# Mutations in a nanobody designed against YcgL domain-containing protein M911_01360

The target is the YcgL domain-containing protein M911_01360 from Gammaproteobacteria.

Target sequence: MQCYVYRSSRRQDTYVYLPAKDDFSNIPQALLNVFGTPEFALEFVLSPDRRLAREDPSQVLANLKNQGFHLQMPPENDRPA

Starting nanobody (VHH), numbered sequentially along the chain: QVQLQESGGGTVQPGGSLKLSCSAAPELFRRLKTMGWFRQAPGQEREFVAGIVELTIDSYYADSVKGRFTISRDNAMNAVYLQMNSVKAEDTAVYYCAASRHPSGSRSESSFDYWGQGTQVTVSS

Folding the sequences together gives this model.
Amino acid sequence: MQCYVYRSSRRQDTYVYLPAKDDFSNIPQALLNVFGTPEFALEFVLSPDRRLAREDPSQVLANLKNQGFHLQMPPENDRPA
Amino acid sequence: QVQLQESGGGTVQPGGSLKLSCSAAPELFRRLKTMGWFRQAPGQEREFVAGIVELTIDSYYADSVKGRFTISRDNAMNAVYLQMNSVKAEDTAVYYCAASRHPSGSRSESSFDYWGQGTQVTVSS
């Protein structure tokens, strides 16, 4: 499944994944307000077997299929020592 | 002040192998979403060699090194590596580690904000 990643202009390490390029129509307006203007980062092919650095690929696929986007939040307590 | 530190350069025979390393302080490294290697031979412009995108764990390469070089990222060691196999005389250059806080598949120098000082690789027969 082709997947399109956008970076938040307002939130560090915050991304949204879409199944269609530039189709933000399924993202709630309240989320878009917090997210800011989406900035295109990259595209890739997602499958259940595809490893991602932080996200579960099966959950991303399910969210894209069921709600039309997947939100990736920054790690809550990922700080050095 | 150098924020990325390269190591592993040296002299290698044609057909041989060499492994370059690039490290950063942990607090910087965690923010680097794209890392890569560039090289500059004498009298040449600096050229893209290889890159890796953290989010998707994708690596990408210049055509001249594809199949011979492998880039990898080790988050535990706060380092990125360039494994150079089947080296050729034309691989002789200063190799620079480069990085960006933004995920991207870019091959352009302007997309990278952090740079090392460079490490010399010399392929001599």
């Amino acid at each position: 499944m082709q997947c399109y990643v956008y970076r938040s202009s307002r939130r560090q390490d915050t991304y949204v994944y879409l199944p269609a390029k530039d189709d933000f129509s399924n993202i709630p307006q309240a989320l878009l307000n917090v997210f800011g203007t989406p900035e295109f980062a990259l595209e890739f092919v997602l499958s259940p077997d595809r490893r991602l650095a932080r996200e579960d690929p099966s959950q991303v696929l399910a969210n894209l299929k069921n709600q039309g986007f997947h939100l990736q939040m920054p790690p809550e307590n990922d700080r050095p020592a | 002040q150098v924020q990325l530190q390269e190591s592993g350069g040296g002299t290698v025979q044609p057909g041989g192998s060499l492994k370059l390393s690039c490290s950063a302080a942990p607090e910087l490294f965690r923010r680097l979403k794209t890392m890569g290697w560039f090289r500059q031979a004498p009298g040449q412009e600096r050229e893209f060699v290889a890159g890796i995108v953290e989010l998707t764990i994708d690596s990408y390469y210049a055509d001249s090194v594809k199949g011979r070089f492998t880039i990898s990222r080790d988050n535990a060691m706060n380092a990125v590596y360039l494994q150079m196999n089947s080296v050729k005389a034309e691989d002789t250059a200063v190799y620079y580690c480069a990085a960006s806080r933004h995920p991207s598949g870019s091959r352009s120098e302007s997309s990278f904000d952090y740079w090392g000082q460079g490490t010399q690789v010399t392929v001599s027969s």

All structures and binding outcomes here are a model's computed predictions about the interface, not measurements.

## Step 1: E54A+L55F

Both mutations fall in the binder's CDR2. Glu54 rests against target Ala53 and forms a salt bridge with target Arg54, while Leu55 contacts target Tyr15 and shares a backbone hydrogen bond with Ala53.

The pair is expected to hurt binding, and the starting design remains the baseline. The variant cannot be placed reliably on the target. Either the loss of a charge pair or the bulk of a rigid ring could be responsible.

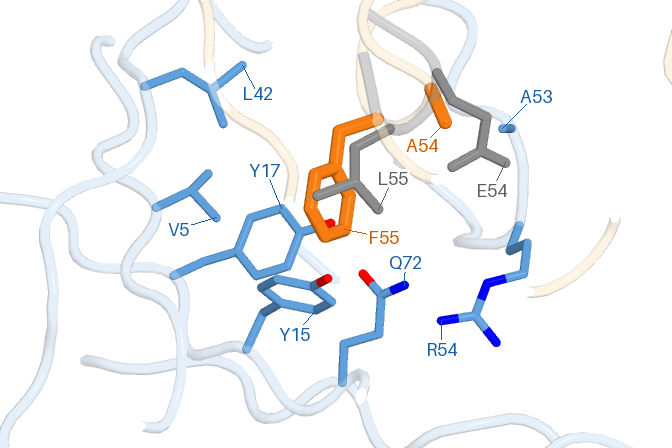
E54A+L55F near target Tyr15, Ala53 and Arg54, with old side chains in gray, new ones in orange and target residues in blue. In every panel, a dashed line is a polar contact in that particular model; the text counts only contacts that most of the models share.

## Step 2: H102R

His102, in the binder's CDR3, lies against target Arg7 and hydrogen bonds to it. With arginine here, predicted affinity is essentially unchanged, and the mutation is not carried forward.

Arg102 forms a salt bridge with target Glu39 but also brings a positive charge close to Arg7. The attraction and repulsion may roughly cancel.

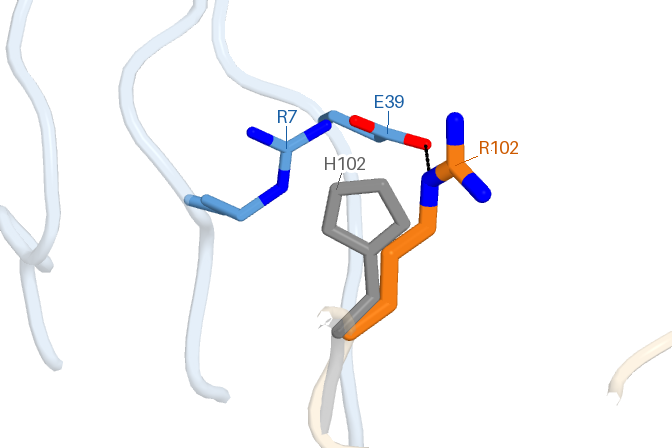
H102R with target Arg7 and Glu39.

## Step 3: I57D+H102N

Binder Ile57 in CDR2 sits against the target loop residues Arg51, Leu52 and Ala53. It becomes aspartate, while binder His102, the partner of target Arg7, becomes asparagine.

This variant scores below the baseline and is dropped. Its binding geometry is too uncertain to describe. A carboxylate is plausibly a poor substitute for nonpolar packing, and asparagine may not reproduce the histidine's contacts, but the two effects cannot be separated.

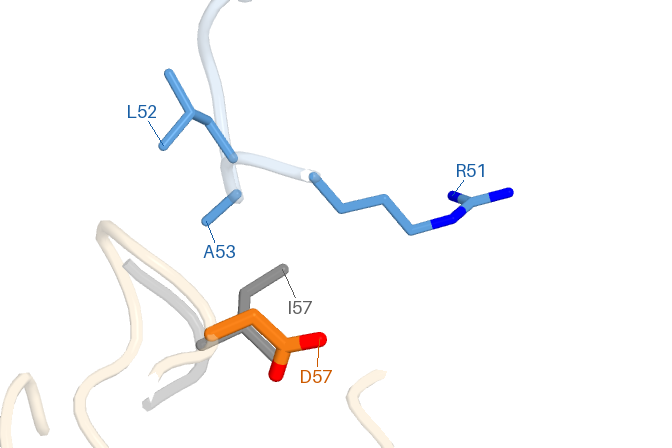
I57D with target Arg51, Leu52 and Ala53.

## Step 4: I57G

Glycine removes the side chain with which binder Ile57 meets the target loop from Arg51 to Ala53. Predicted affinity is lower, so isoleucine stays.

No dependable complex emerges. Since this mutation is made alone, it suggests that side-chain packing at position 57 helps seat CDR2, although the added flexibility of glycine may also contribute.

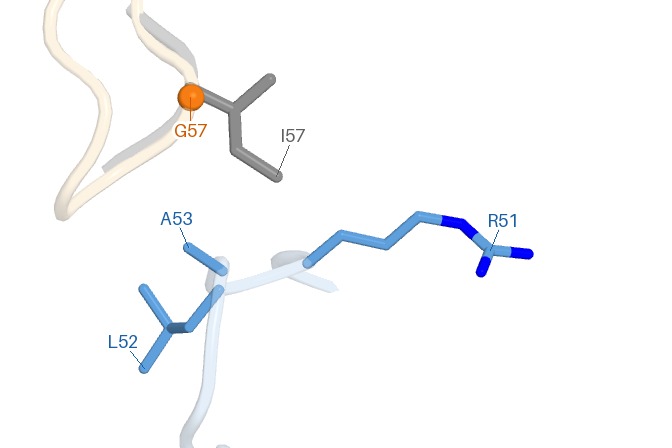
I57G beside the target loop from Arg51 to Ala53.

## Step 5: T56K

Binder Thr56 in CDR2 touches Leu42 and Phe44 on a target strand, and its backbone hydrogen bonds to target Arg50. Lysine in its place is predicted to be harmful and is not kept.

The model does not settle on a bound arrangement. A long, positively charged side chain probably fits poorly between hydrophobic residues and a nearby arginine.

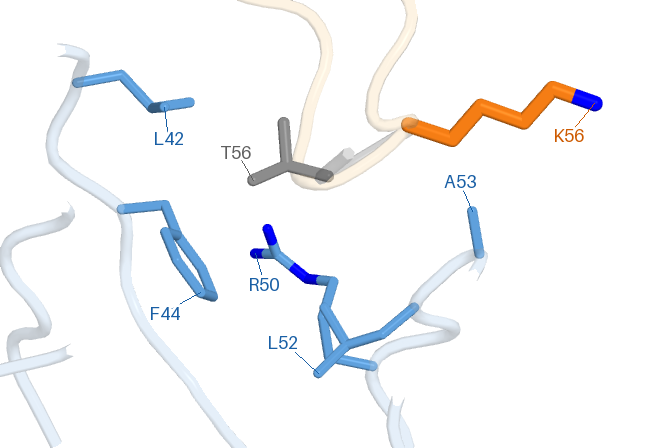
T56K with target Leu42, Phe44 and Arg50.

## Step 6: R30H+T56S

Binder Arg30 in CDR1, which only grazes target Arg54 and Asp78, becomes histidine. Binder Thr56, next to target Leu42 and Phe44, becomes serine.

Together they are expected to hurt, and the baseline stands. The new contacts cannot be assigned with confidence. Serine keeps threonine's hydroxyl but lacks its methyl group, so reduced hydrophobic packing is a reasonable explanation, though R30H may share the cost.

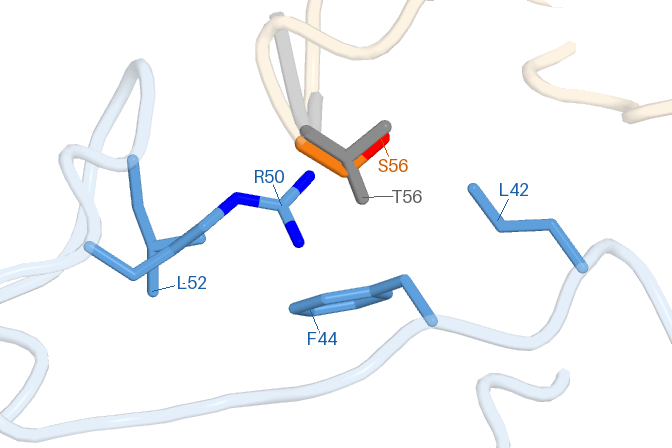
T56S with target Leu42, Phe44, Arg50 and Leu52.

## Step 7: I57F

An aromatic ring replaces binder Ile57 where it leans on target Arg51, Leu52 and Ala53. The variant scores about level with the baseline, which keeps isoleucine.

Phe57 contacts the same target residues. Taken with the glycine result, this suggests that the position needs nonpolar bulk but allows some freedom in shape.

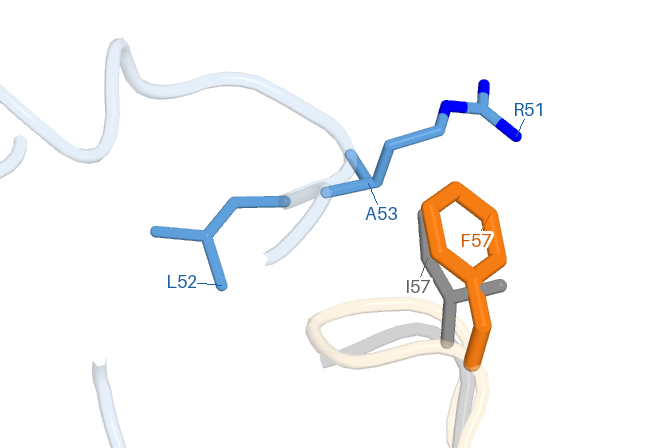
I57F alongside target Arg51, Leu52 and Ala53.

## Step 8: G105Y

Binder Gly105 in CDR3 has no persistent contact with the target. With tyrosine here, predicted affinity is much higher, and the variant becomes the baseline.

Tyr105 lies against target Leu42. Elsewhere, binder Arg31 gains a hydrogen bond to target Gln12, and binder Leu55 gains contact with target Tyr17. The ring probably covers hydrophobic surface that glycine cannot reach, and replacing glycine may also steady the loop.

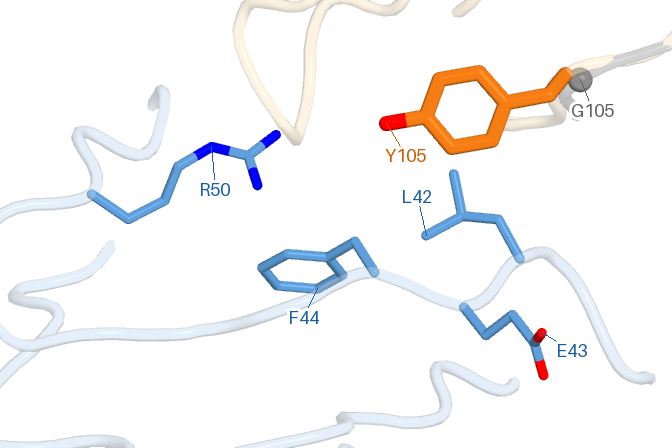
G105Y with target Leu42, Glu43, Phe44 and Arg50.

## Step 9: S59T

Binder Ser59 in CDR2 makes no lasting contact with the target, and threonine adds a methyl group to it. The mutation is predicted to be harmful and is discarded.

Thr59 does not engage the target either, so the contacts leave this result unexplained.

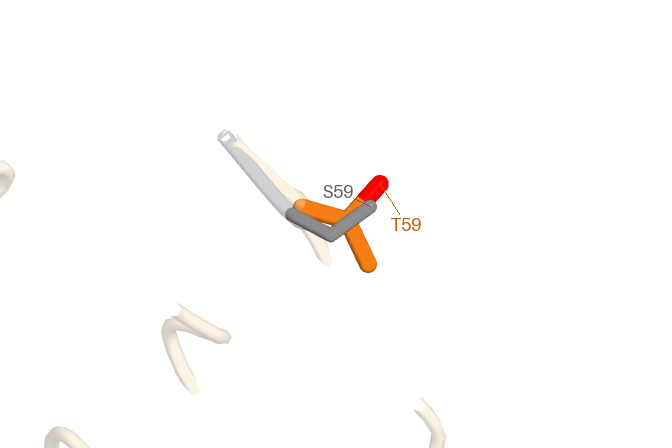
S59T, with no target residue close enough to be drawn.

## Step 10: T56V

In the current baseline, binder Thr56 contacts target Phe44 and makes its backbone hydrogen bond to target Arg50. Valine has nearly the same shape, with a methyl group in place of the hydroxyl.

The mutation is expected to help and joins G105Y in the baseline. Val56 keeps both interactions and also reaches target Leu42 and Leu52, while binder Leu55 loses its contact with target Tyr17. A compact, fully nonpolar side chain appears to suit this hydrophobic patch, consistent with the lysine and serine variants.

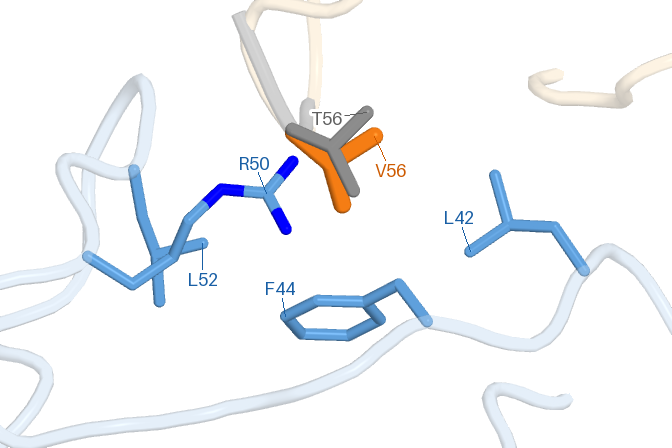
T56V among target Leu42, Phe44, Arg50 and Leu52.

## Step 11: E109L

Binder Glu109 in CDR3 has no regular partner on the target. Exchanging it for leucine is predicted to be harmless but brings no clear gain, so the baseline is unchanged.

Leu109 also stays clear of the target, which probably explains why the switch from charged to hydrophobic matters so little.

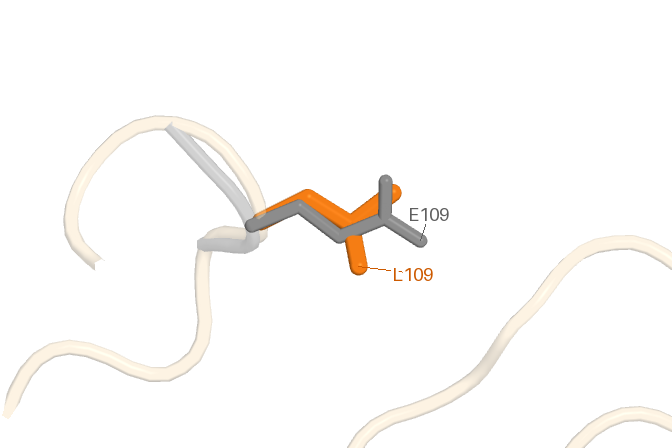
E109L, with no target residue near enough to show.

## Step 12: V56L+Y105M

Binder Val56, nestled against target Leu42, Phe44 and Leu52, grows to leucine. Binder Tyr105, which also covers Leu42, becomes methionine.

The combination scores far below the baseline and is rejected. Leu56 still meets Leu42 and Phe44 but loses Leu52 and the backbone hydrogen bond to target Arg50, and Met105 only brushes Leu42. Binder Glu54 loses contact with target Ala53, although binder Asp58 gains a salt bridge to Arg50. Leucine may shift CDR2 while methionine covers less of the strand, but neither mutation is isolated here.

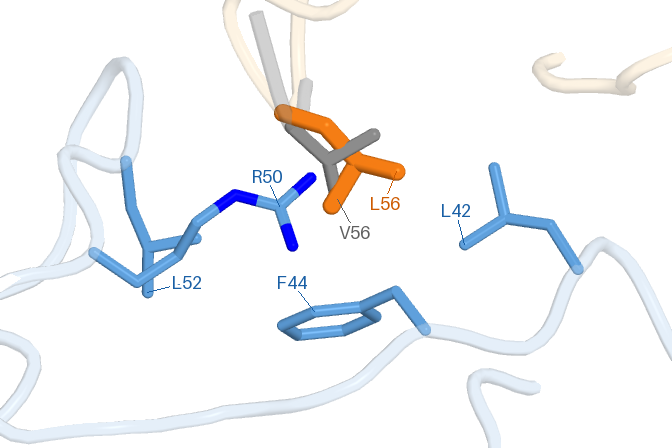
V56L with target Leu42, Phe44, Arg50 and Leu52.

## Step 13: D58N

Binder Asp58 in CDR2 makes only marginal contact with target Arg50 in the baseline, although they form a salt bridge in the starting design. Asparagine preserves its size and removes its charge.

Predicted affinity is much lower, and aspartate is retained. Asn58 is similarly marginal against Arg50, and binder Tyr105 gains a hydrogen bond to the backbone of target Glu43. These contacts do not account for the drop. One possibility is that the negative charge attracts the target's arginine-rich loop even without a stable salt bridge.

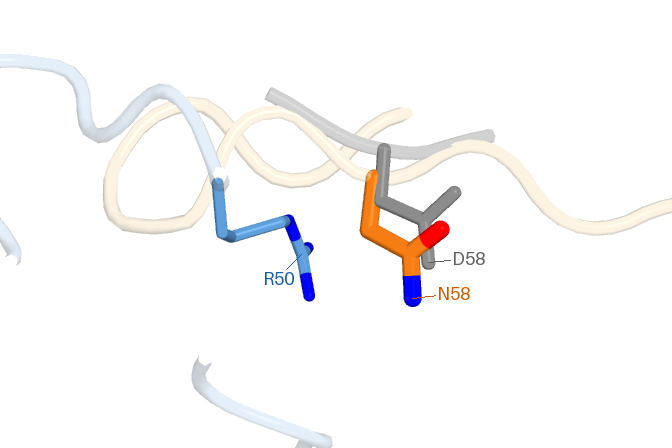
D58N with target Arg50.

## Step 14: L55M+S100G

Binder Leu55, which contacts target Tyr15 and pairs its backbone with that of target Ala53, becomes methionine. Binder Ser100 in CDR3, with no consistent target contact, becomes glycine.

The variant scores above the baseline, and both mutations are carried forward. Met55 keeps leucine's interactions and extends to target Val5, while binder Val56 loses contact with target Leu42 and Leu52. The flexible, unbranched methionine may fit the strand surface more closely, but glycine could also help by letting CDR3 adjust, so the gain belongs to the pair.

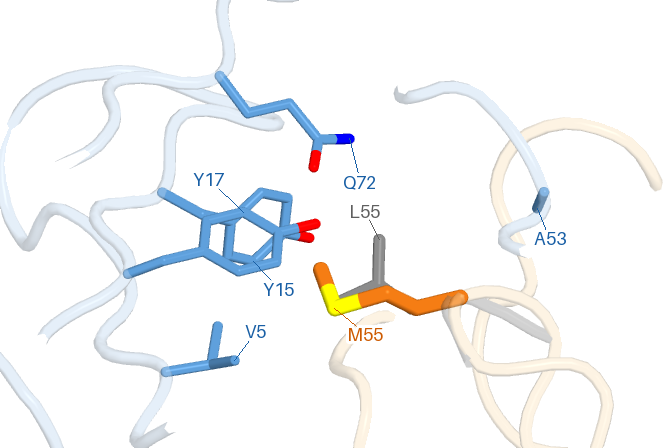
L55M with target Val5, Tyr15, Tyr17, Ala53 and Gln72.

## Step 15: K33R+Y105W

Binder Lys33 in CDR1, now only in light contact with target Asp13 and Tyr15, becomes arginine. Binder Tyr105, against target Leu42, becomes tryptophan.

The pair is predicted to be very harmful and is not adopted. Arg33 forms a salt bridge with Asp13 but sits near the like charge of target Arg54. Trp105 leaves Leu42 and merely skims target Ala41. Binder Glu54 and Asp58 regain salt bridges to target Arg54 and Arg50, respectively, and binder Val56 returns to Leu42. The lost ring packing, the repulsion or both may outweigh these gains.

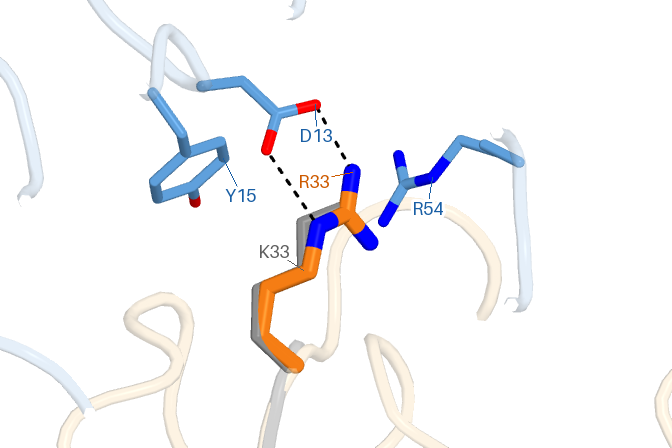
K33R with target Asp13, Tyr15 and Arg54.

## Step 16: I57D+P103Y

Aspartate replaces binder Ile57 against the target loop from Arg51 to Ala53. Tyrosine replaces binder Pro103, a CDR3 residue resting on target Tyr15.

These mutations are expected to hurt severely, and neither is kept. No trustworthy bound structure is available. I57D probably disrupts nonpolar packing, and P103Y may crowd the interface or reshape CDR3, but their separate contributions are unknown.

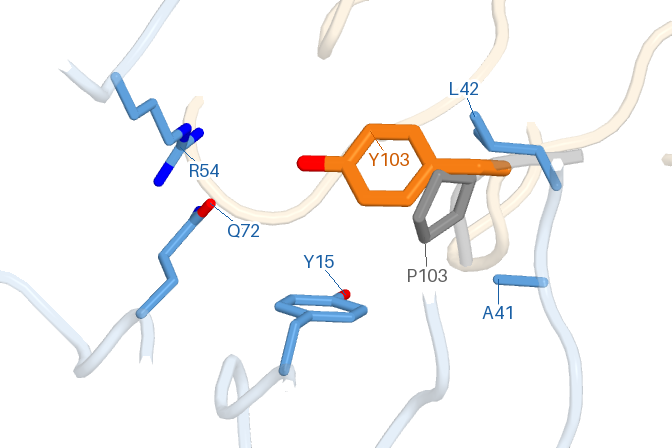
P103Y with target Tyr15, Ala41, Leu42, Arg54 and Gln72.

## Step 17: Y105M

Methionine replaces binder Tyr105 over target Leu42, this time with no accompanying mutation. Predicted affinity is lower, so tyrosine stays.

Met105 makes only glancing contact with target Ala41, Leu42 and Glu43, and binder His102 loses its hydrogen bond to target Arg7. Binder Val56 recovers target Leu42 and Leu52, and binder Asp58 pairs with target Arg50, apparently without making up the difference. Tyrosine's flat ring seems to match this surface in a way that neither methionine nor the larger tryptophan reproduces.

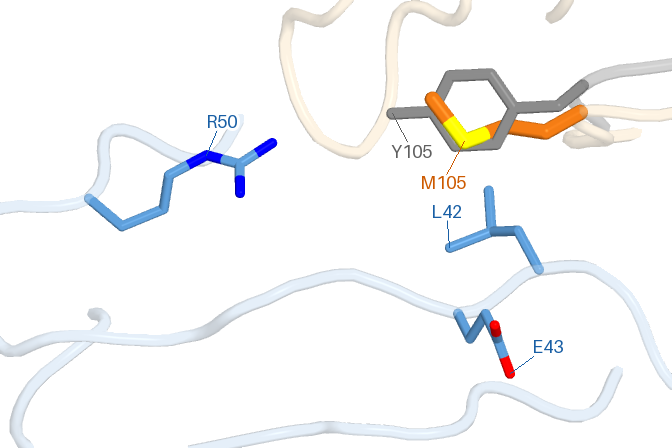
Y105M with target Leu42, Glu43 and Arg50.

## Step 18: M55F

Binder Met55 lies against target Val5 and Tyr15 and holds the backbone hydrogen bond with target Ala53. With phenylalanine here, the design scores far below the baseline, and methionine is retained.

Phe55 preserves those interactions and adds contacts with target Tyr17 and Gln72, so lost contacts cannot explain the result. The rigid ring may crowd a site that accommodates leucine and methionine, which would also fit the outcome of E54A+L55F.

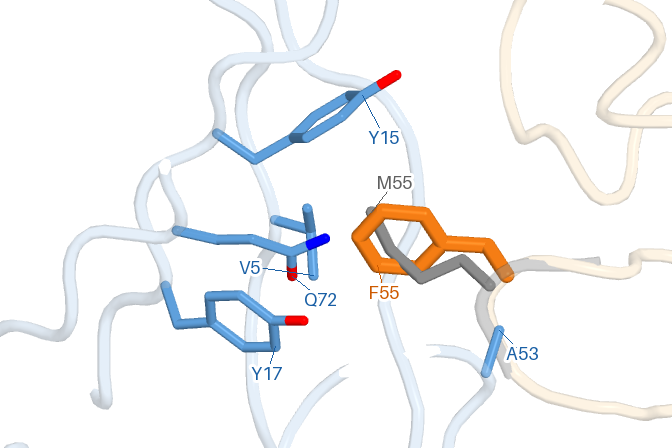
M55F with target Val5, Tyr15, Tyr17, Ala53 and Gln72.

## Final design: L55M+T56V+S100G+G105Y

The best design is the baseline established in step 14. Its predicted affinity is much higher than that of the starting nanobody, and its interface is modelled with confidence.

Final sequence: QVQLQESGGGTVQPGGSLKLSCSAAPELFRRLKTMGWFRQAPGQEREFVAGIVEMVIDSYYADSVKGRFTISRDNAMNAVYLQMNSVKAEDTAVYYCAAGRHPSYSRSESSFDYWGQGTQVTVSS

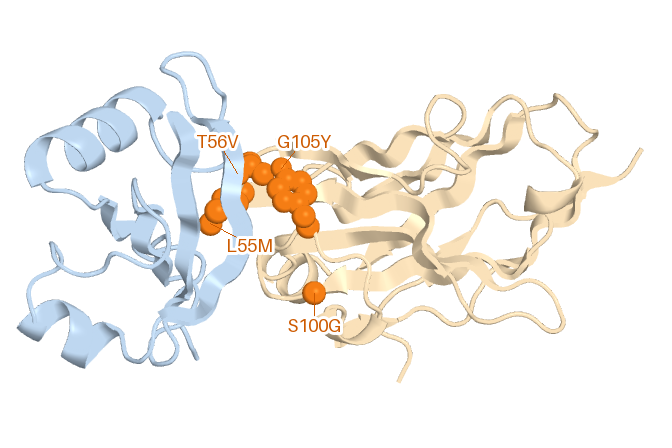
The whole final complex, with the target in pale blue, the binder in pale orange and the side chains that differ from the start as orange spheres.

## What this target wants from a binder

The predictions favor a largely hydrophobic interface carried by CDR2 and CDR3. In CDR2, they favor a flexible aliphatic residue such as methionine at position 55, against target Val5 and Tyr15, and a compact valine at 56, against target Phe44. Position 57 needs nonpolar bulk, isoleucine or phenylalanine, along the target loop from Arg51 to Ala53. The backbones of binder residues 55 and 56 hydrogen bond to target Ala53 and Arg50, respectively, and binder Glu54 also rests on Ala53.

In CDR3, the clearest predicted gain comes from tyrosine at 105, over target Leu42. Binder Pro103 contacts target Tyr15, and binder His102 hydrogen bonds to target Arg7, with arginine at 102 tolerated but no better. The predictions also favor keeping binder Asp58 and Ser59, despite their sparse contacts.

They disfavor phenylalanine at 55, lysine at 56, glycine at 57 and methionine at 105. Serine or leucine at 56, aspartate at 57, tyrosine at 103 and tryptophan at 105 are also suspect, although each appears only alongside another mutation. Extra contacts and salt bridges do not reliably raise predicted affinity, which seems to depend more on side chains whose size and shape match the target's hydrophobic surface.